The target is a thioredoxin family protein from Legionella.

Target sequence: MKKAAGLWMILMVFCSNLWASHVMAFNENEFKKLQKQNAAILVDVYAGWCSTCQAQNDILKKYKREYPQAKLHILRVDFDKDKQWVRYFKAPRQGTLLLYQGKKRVWFGVGETRQDVIFQKLNKMADSQ

Starting binder sequence: DLEEEYEEELNMIILDIVFEMVENGVSIDDIRAFLNSLKDAGFFDSEEGKDFLQNLEAYLEAA

Predicted complex (target, then binder):
Amino acid sequence: MKKAAGLWMILMVFCSNLWASHVMAFNENEFKKLQKQNAAILVDVYAGWCSTCQAQNDILKKYKREYPQAKLHILRVDFDKDKQWVRYFKAPRQGTLLLYQGKKRVWFGVGETRQDVIFQKLNKMADSQ
Amino acid sequence: DLEEEYEEELNMIILDIVFEMVENGVSIDDIRAFLNSLKDAGFFDSEEGKDFLQNLEAYLEAA
């Protein structure tokens, strides 16, 4: 009985870790590599103190659960530490999302927290693959 | 479909124009007047266009 409870706690920890491993800190080399592969890229301009960013993160977690076959690469720009990339992406604030199909920017969302809008953008790009 | 793809591309062009206007110091009021003239000409009437305009206004408020 105690061993079964410990196994469930381990499984819950593993599930949480799988999501964390799918979000990568932004770096230019990975961005360029994914663009050359014509990959689906979400640039996530994020700060941990930002409630909009937390709401967006919860929506993205739900997207990955509901569409586990979607090949979406999330590159997270730290709004406070990565100012050169904040400027490059023209992000006016934290909670800015940019969607790329390879080198082509296909969406620019500022402060978007409506799940149906975010899902529609992600699914439209997945259907184009 | 092709009509939706063309609208998406046009909206990204308009976004780049707005970025250029901000970088060159064009006032927010003048940028809104530009966008309103496009709206009056029939741009942004689709659901895609309305979403785009909402995001662009949010950008201007934060910029």

All structures and outcomes described here are predictions from a structural model, unverified by measurement.

## Variant 1: D1S/D51N

Binder D1 has no steady target contact, and D51, in helix 3, only grazes target R114. With D1S/D51N, predicted affinity climbs above that of the starting design. N51 hydrogen-bonds to R114, while S1 stays off the interface. Binder E8 gains a salt bridge to target K121 and shifts its packing from V106 to K124, displacing binder E4's, and binder M12 reaches target W107. These adjustments may help, but neither change is tested alone. Both carry forward into the reference, the best design so far.

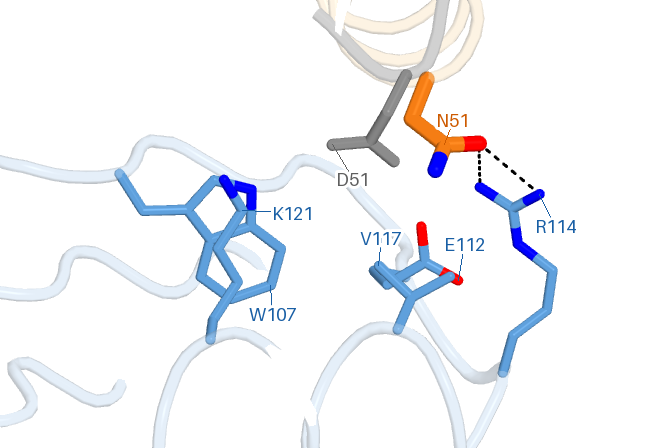
D51N near target W107, E112, R114 and K121, with the old side chain gray, the new one orange and target residues blue. These views use one predicted model apiece and draw its polar contacts as dashes; the discussion ignores those that don't recur across predictions.

## Variant 2: D16Y/Q54D/N55L

Binder D16 forms a salt bridge with target R105, Q54 hydrogen-bonds to R114, and N55 lightly touches W107 through V110 and E112. The predicted verdict on binding is much worse, and the model cannot place the variant reliably. Tyrosine removes a charge pairing, and leucine's side chain cannot hydrogen-bond to the nearby target backbone, either of which could contribute.

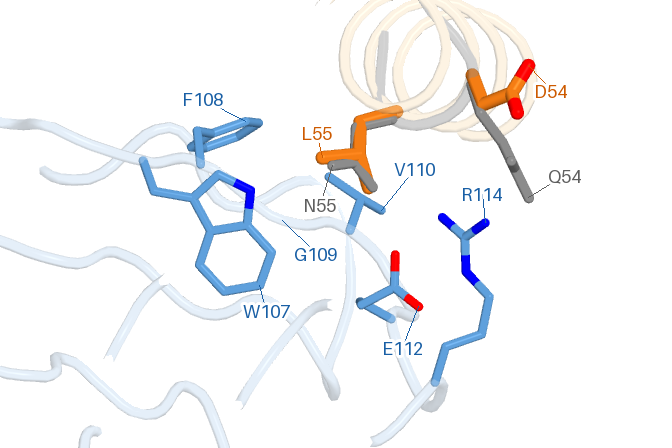
Q54D/N55L laid onto the reference pose, near target W107 through V110, E112 and R114.

## Variant 3: E8Q/A58K

Binder E8 pairs with target K121 and K124, and A58 packs against V110. A severe impairment of binding is predicted to follow, with no dependable pose. Glutamine lacks the charge that suits the lysines, and a long, charged side chain probably fits poorly against V110.

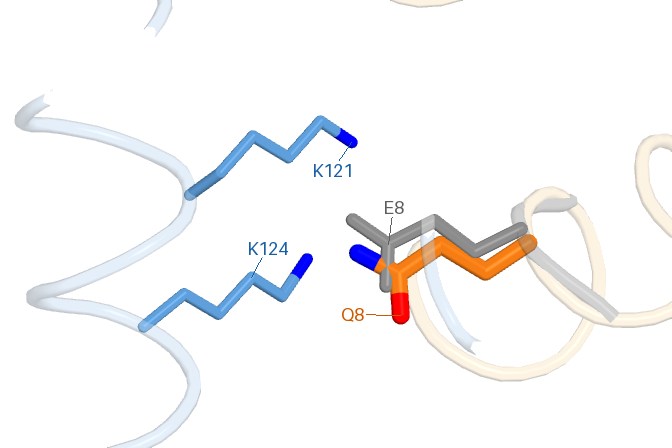
E8Q laid onto the reference pose, near target K121 and K124.

## Variant 4: D16G/N51P

Binder D16 pairs with target R105, and N51 hydrogen-bonds to R114. This variant is predicted to be a far weaker binder, and its placement is uncertain. Neither new residue can keep those side-chain interactions, and both glycine and proline tend to destabilize helices.

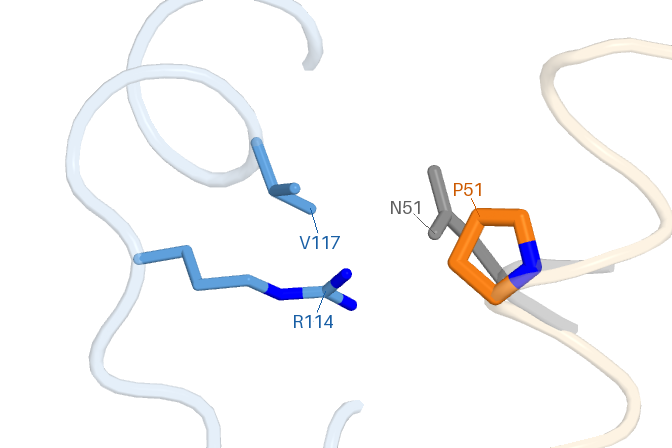
N51P laid onto the reference pose, near target R114 and V117.

## Variant 5: E8Q/A58G/Y59K

Binder E8 bridges to target K121 and K124, A58 rests on V110, and Y59 lies against P92 and F108. Modelled binding worsens greatly, and no reliable pose emerges. Besides neutralizing position 8, the changes remove a methyl group and an aromatic ring, plausibly weakening the nonpolar packing of helix 3.

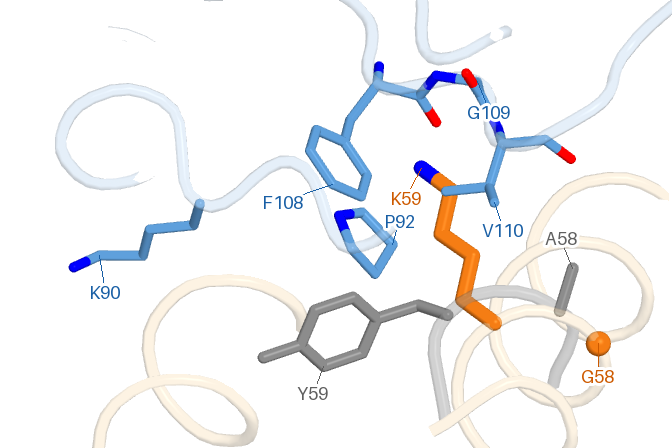
A58G/Y59K laid onto the reference pose, near target K90, P92, F108, G109 and V110.

## Variant 6: L15A/Y59S

Binder L15 and Y59 both contact target F108, and Y59 also meets P92. With these changes, predicted affinity falls sharply and the binding position is unresolved. Both replacements are small, so F108 probably loses cover from helices 1 and 3 at once.

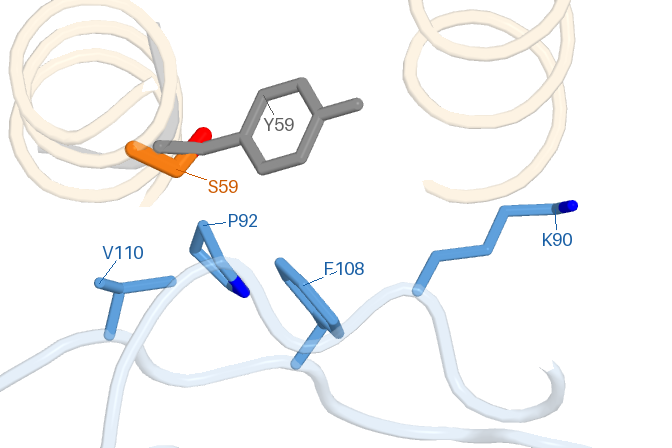
Y59S laid onto the reference pose, near target K90, P92, F108 and V110.

## Variant 7: E4T/E8A/E48L

Three binder glutamates form salt bridges with a target helix: E4 with K124, E48 with K121, and E8 with both. The computed verdict is much poorer binding. T4 and L48 only brush the lysines, A8 has no steady contact, and binder E23 also loses its bridge to target K90. Removing so much negative charge from a positive patch is the likely cause.

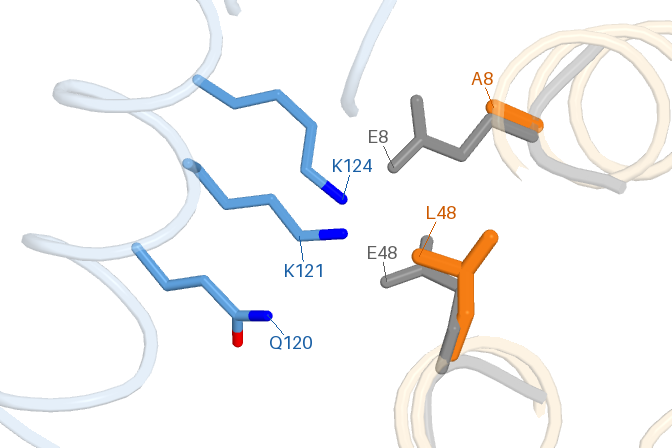
E8A/E48L near target Q120, K121 and K124.

## Variant 8: M12Y/L15E

Binder M12 lies along target R105, V106 and W107, with a backbone hydrogen bond to R105, while L15 packs against F108. A large loss of binding is predicted, without a trustworthy pose. A rigid tyrosine may not follow the target strand as flexible methionine does, and glutamate would put charge against an aromatic ring.

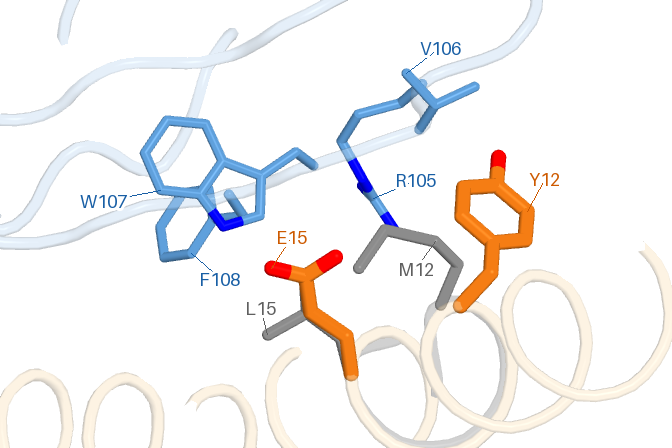
M12Y/L15E laid onto the reference pose, near target R105, V106, W107 and F108.

## Variant 9: L2E/E9A/F19I

Binder L2 has no steady target contact, E9 pairs with target K104, and F19 packs against K90 and F108. The variant is expected to be a weaker binder. E2 and A9 make no steady contacts, and I19 keeps K90 but loses F108. Binder E23 adds packing on target K90, which apparently does not offset the lost salt bridge and aromatic contact.

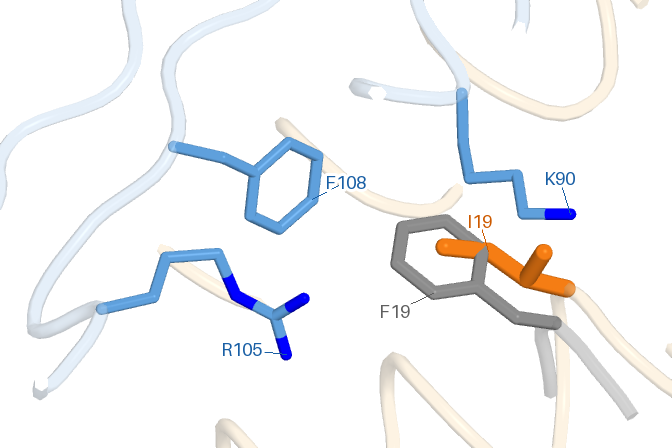
F19I near target K90, R105 and F108.

## Variant 10: E23D/E48L

Binder E23 forms a salt bridge with target K90, and E48 with K121. Predicted binding worsens. The shorter D23 still pairs with K90, whereas L48 merely skims Q120 and K121. The lost charge pairing at position 48 is therefore the likelier cause.

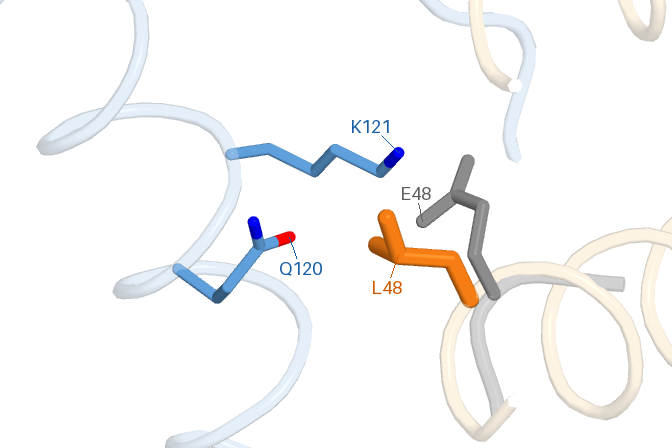
E48L near target Q120 and K121.

## Variant 11: E8D/M12Q/Y59R

Binder E8 pairs with target K121 and K124, M12 covers R105 through W107, and Y59 contacts P92 and F108. Here modelled affinity drops steeply, and the pose is unreliable. Aspartate keeps the charge but may lack the reach, while glutamine and arginine bring polar groups to sites of largely nonpolar packing.

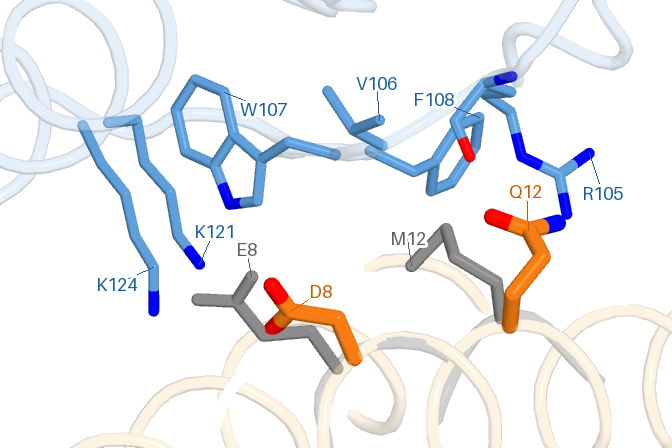
E8D/M12Q laid onto the reference pose, near target R105 through F108, K121 and K124.

## Variant 12: L15E/A58F

Binder L15 sits against target F108, and A58 against V110. The verdict is a major decline in predicted binding, with no credible placement. Glutamate again faces a hydrophobic partner, and phenylalanine may be too large for the space alanine fills.

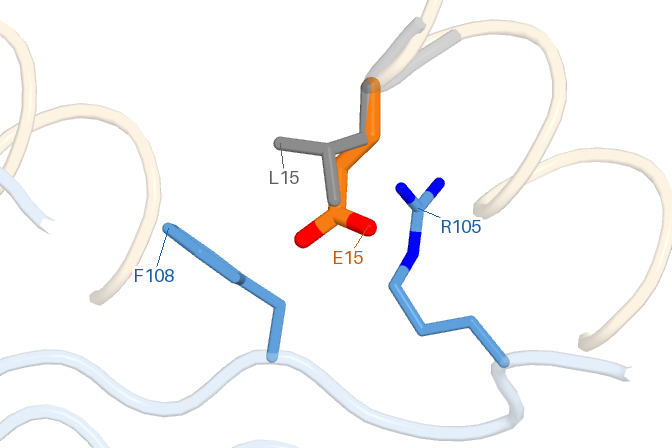
L15E laid onto the reference pose, near target R105 and F108.

## Variant 13: E8R/E9V/N51L

Binder E8 pairs with target K121 and K124, E9 pairs with K104, and N51 hydrogen-bonds to R114. Heavily impaired binding is the computed result, and the model settles on no firm pose. Arginine likely repels the target lysines, while valine and leucine cannot replace the polar interactions.

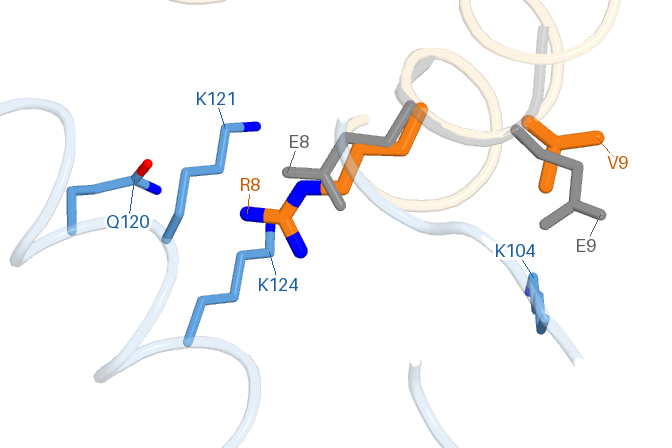
E8R/E9V laid onto the reference pose, near target K104, Q120, K121 and K124.

## Variant 14: E23D/N51D/L56I

Binder E23 pairs with target K90, N51 hydrogen-bonds to R114, and L56 has no steady target contact. The variant is predicted to be an improved binder. D23 keeps the K90 bridge, and the restored D51 now forms a salt bridge with R114, despite lying near the like-charged target E112. I56 stays off the interface. Binder N55 gains packing on target F108, while Y59 loses P92 and A62 loses R93.

The new bridge may help, but D51 only grazed R114 in the starting design, so its benefit would depend on context. No single change can take the credit, and all three enter the reference.

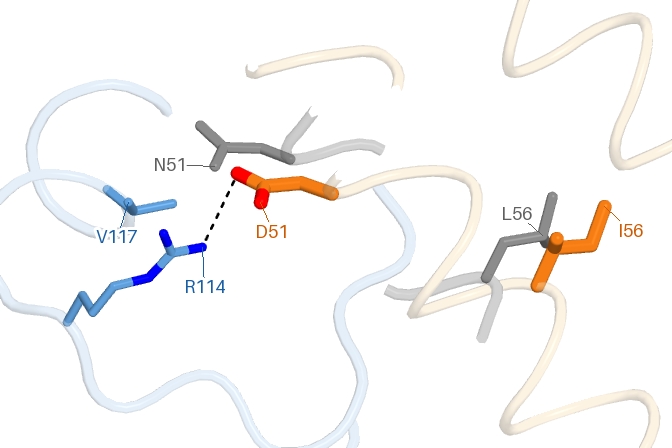
N51D/L56I near target R114 and V117.

## Variant 15: E4M/L15Y/A58V

In the new reference, binder E4 lightly touches target Q120 and K124, L15 packs against R105 and F108, and A58 meets V110. Predicted binding worsens drastically, leaving the pose in doubt. Larger side chains at 15 and 58 may crowd the interface, and β-branched valine suits a helix less well than alanine.

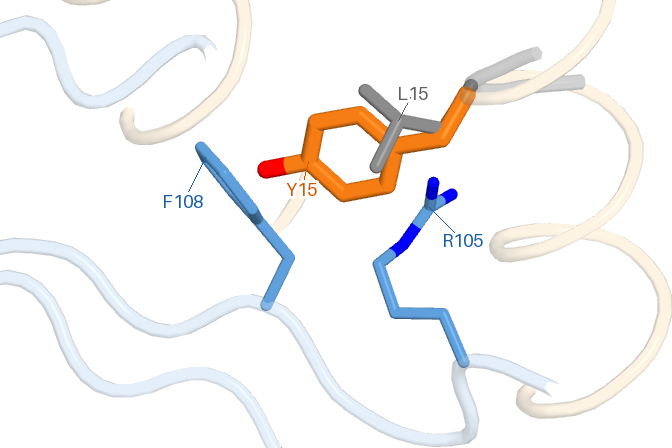
L15Y near target R105 and F108.

## Variant 16: F19M/D23E/N55R

Binder F19 contacts target K90 and F108, and D23 pairs with K90. N55 packs against F108 and G109 and hydrogen-bonds to the backbone of F108 and V110. With these changes, expected affinity plunges and no dependable pose is found. Earlier references accommodate E23, so suspicion falls on the lost ring at 19 and on a long arginine replacing a compact amide.

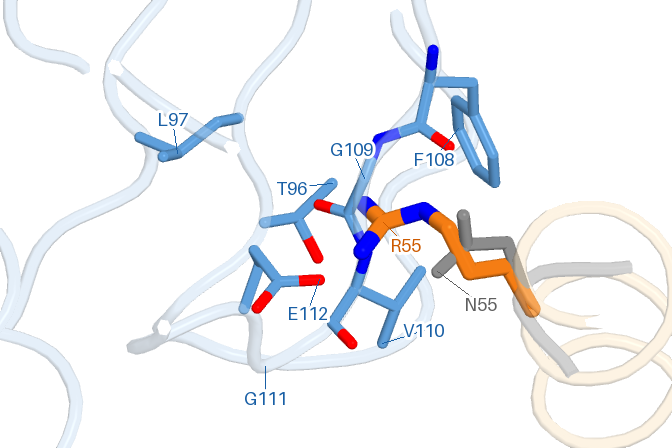
N55R laid onto the reference pose, near target T96, L97 and F108 through E112.

## What the predictions favor

Variant 14 is the best design overall. It differs from the start by D1S/E23D/L56I, is predicted to bind far better, and has a confidently modelled interface.

Final binder sequence: SLEEEYEEELNMIILDIVFEMVDNGVSIDDIRAFLNSLKDAGFFDSEEGKDFLQNIEAYLEAA

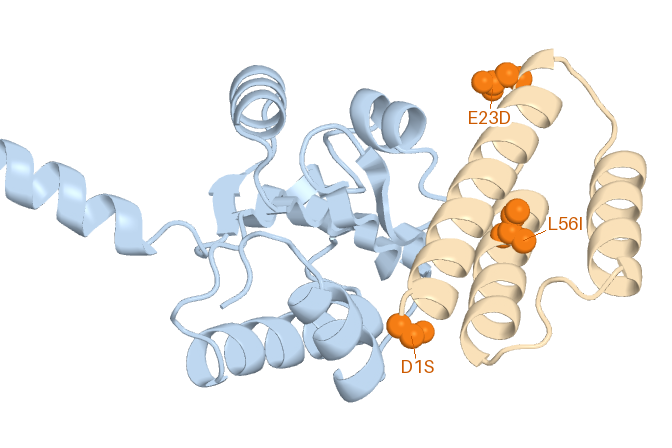
The final complex, with the target pale blue, the binder pale orange and side chains that differ from the start as orange spheres.

The predictions favor a nonpolar center on the target strand from R105 to V110. Binder L15, F19 and Y59 surround target F108, flexible M12 lies along R105 through W107, and small A58 and A62 meet V110 and P92. Binder N55 supplies a compact amide for the strand's backbone.

Around this center, they favor acidic side chains facing the target's basic residues: binder E8 for K121 and K124, E48 for K121, E9 for K104, and D16 for R105. Either acid at binder position 23 reaches K90, and aspartate or asparagine at 51 can engage R114.

The changes to avoid are removing or reversing these lysine and R105 charge pairings, shrinking or charging the residues around target F108, adding bulk at binder positions 15, 55 or 58, and putting glycine or proline in the helices. Because every variant combines changes, these position-level preferences remain inferences.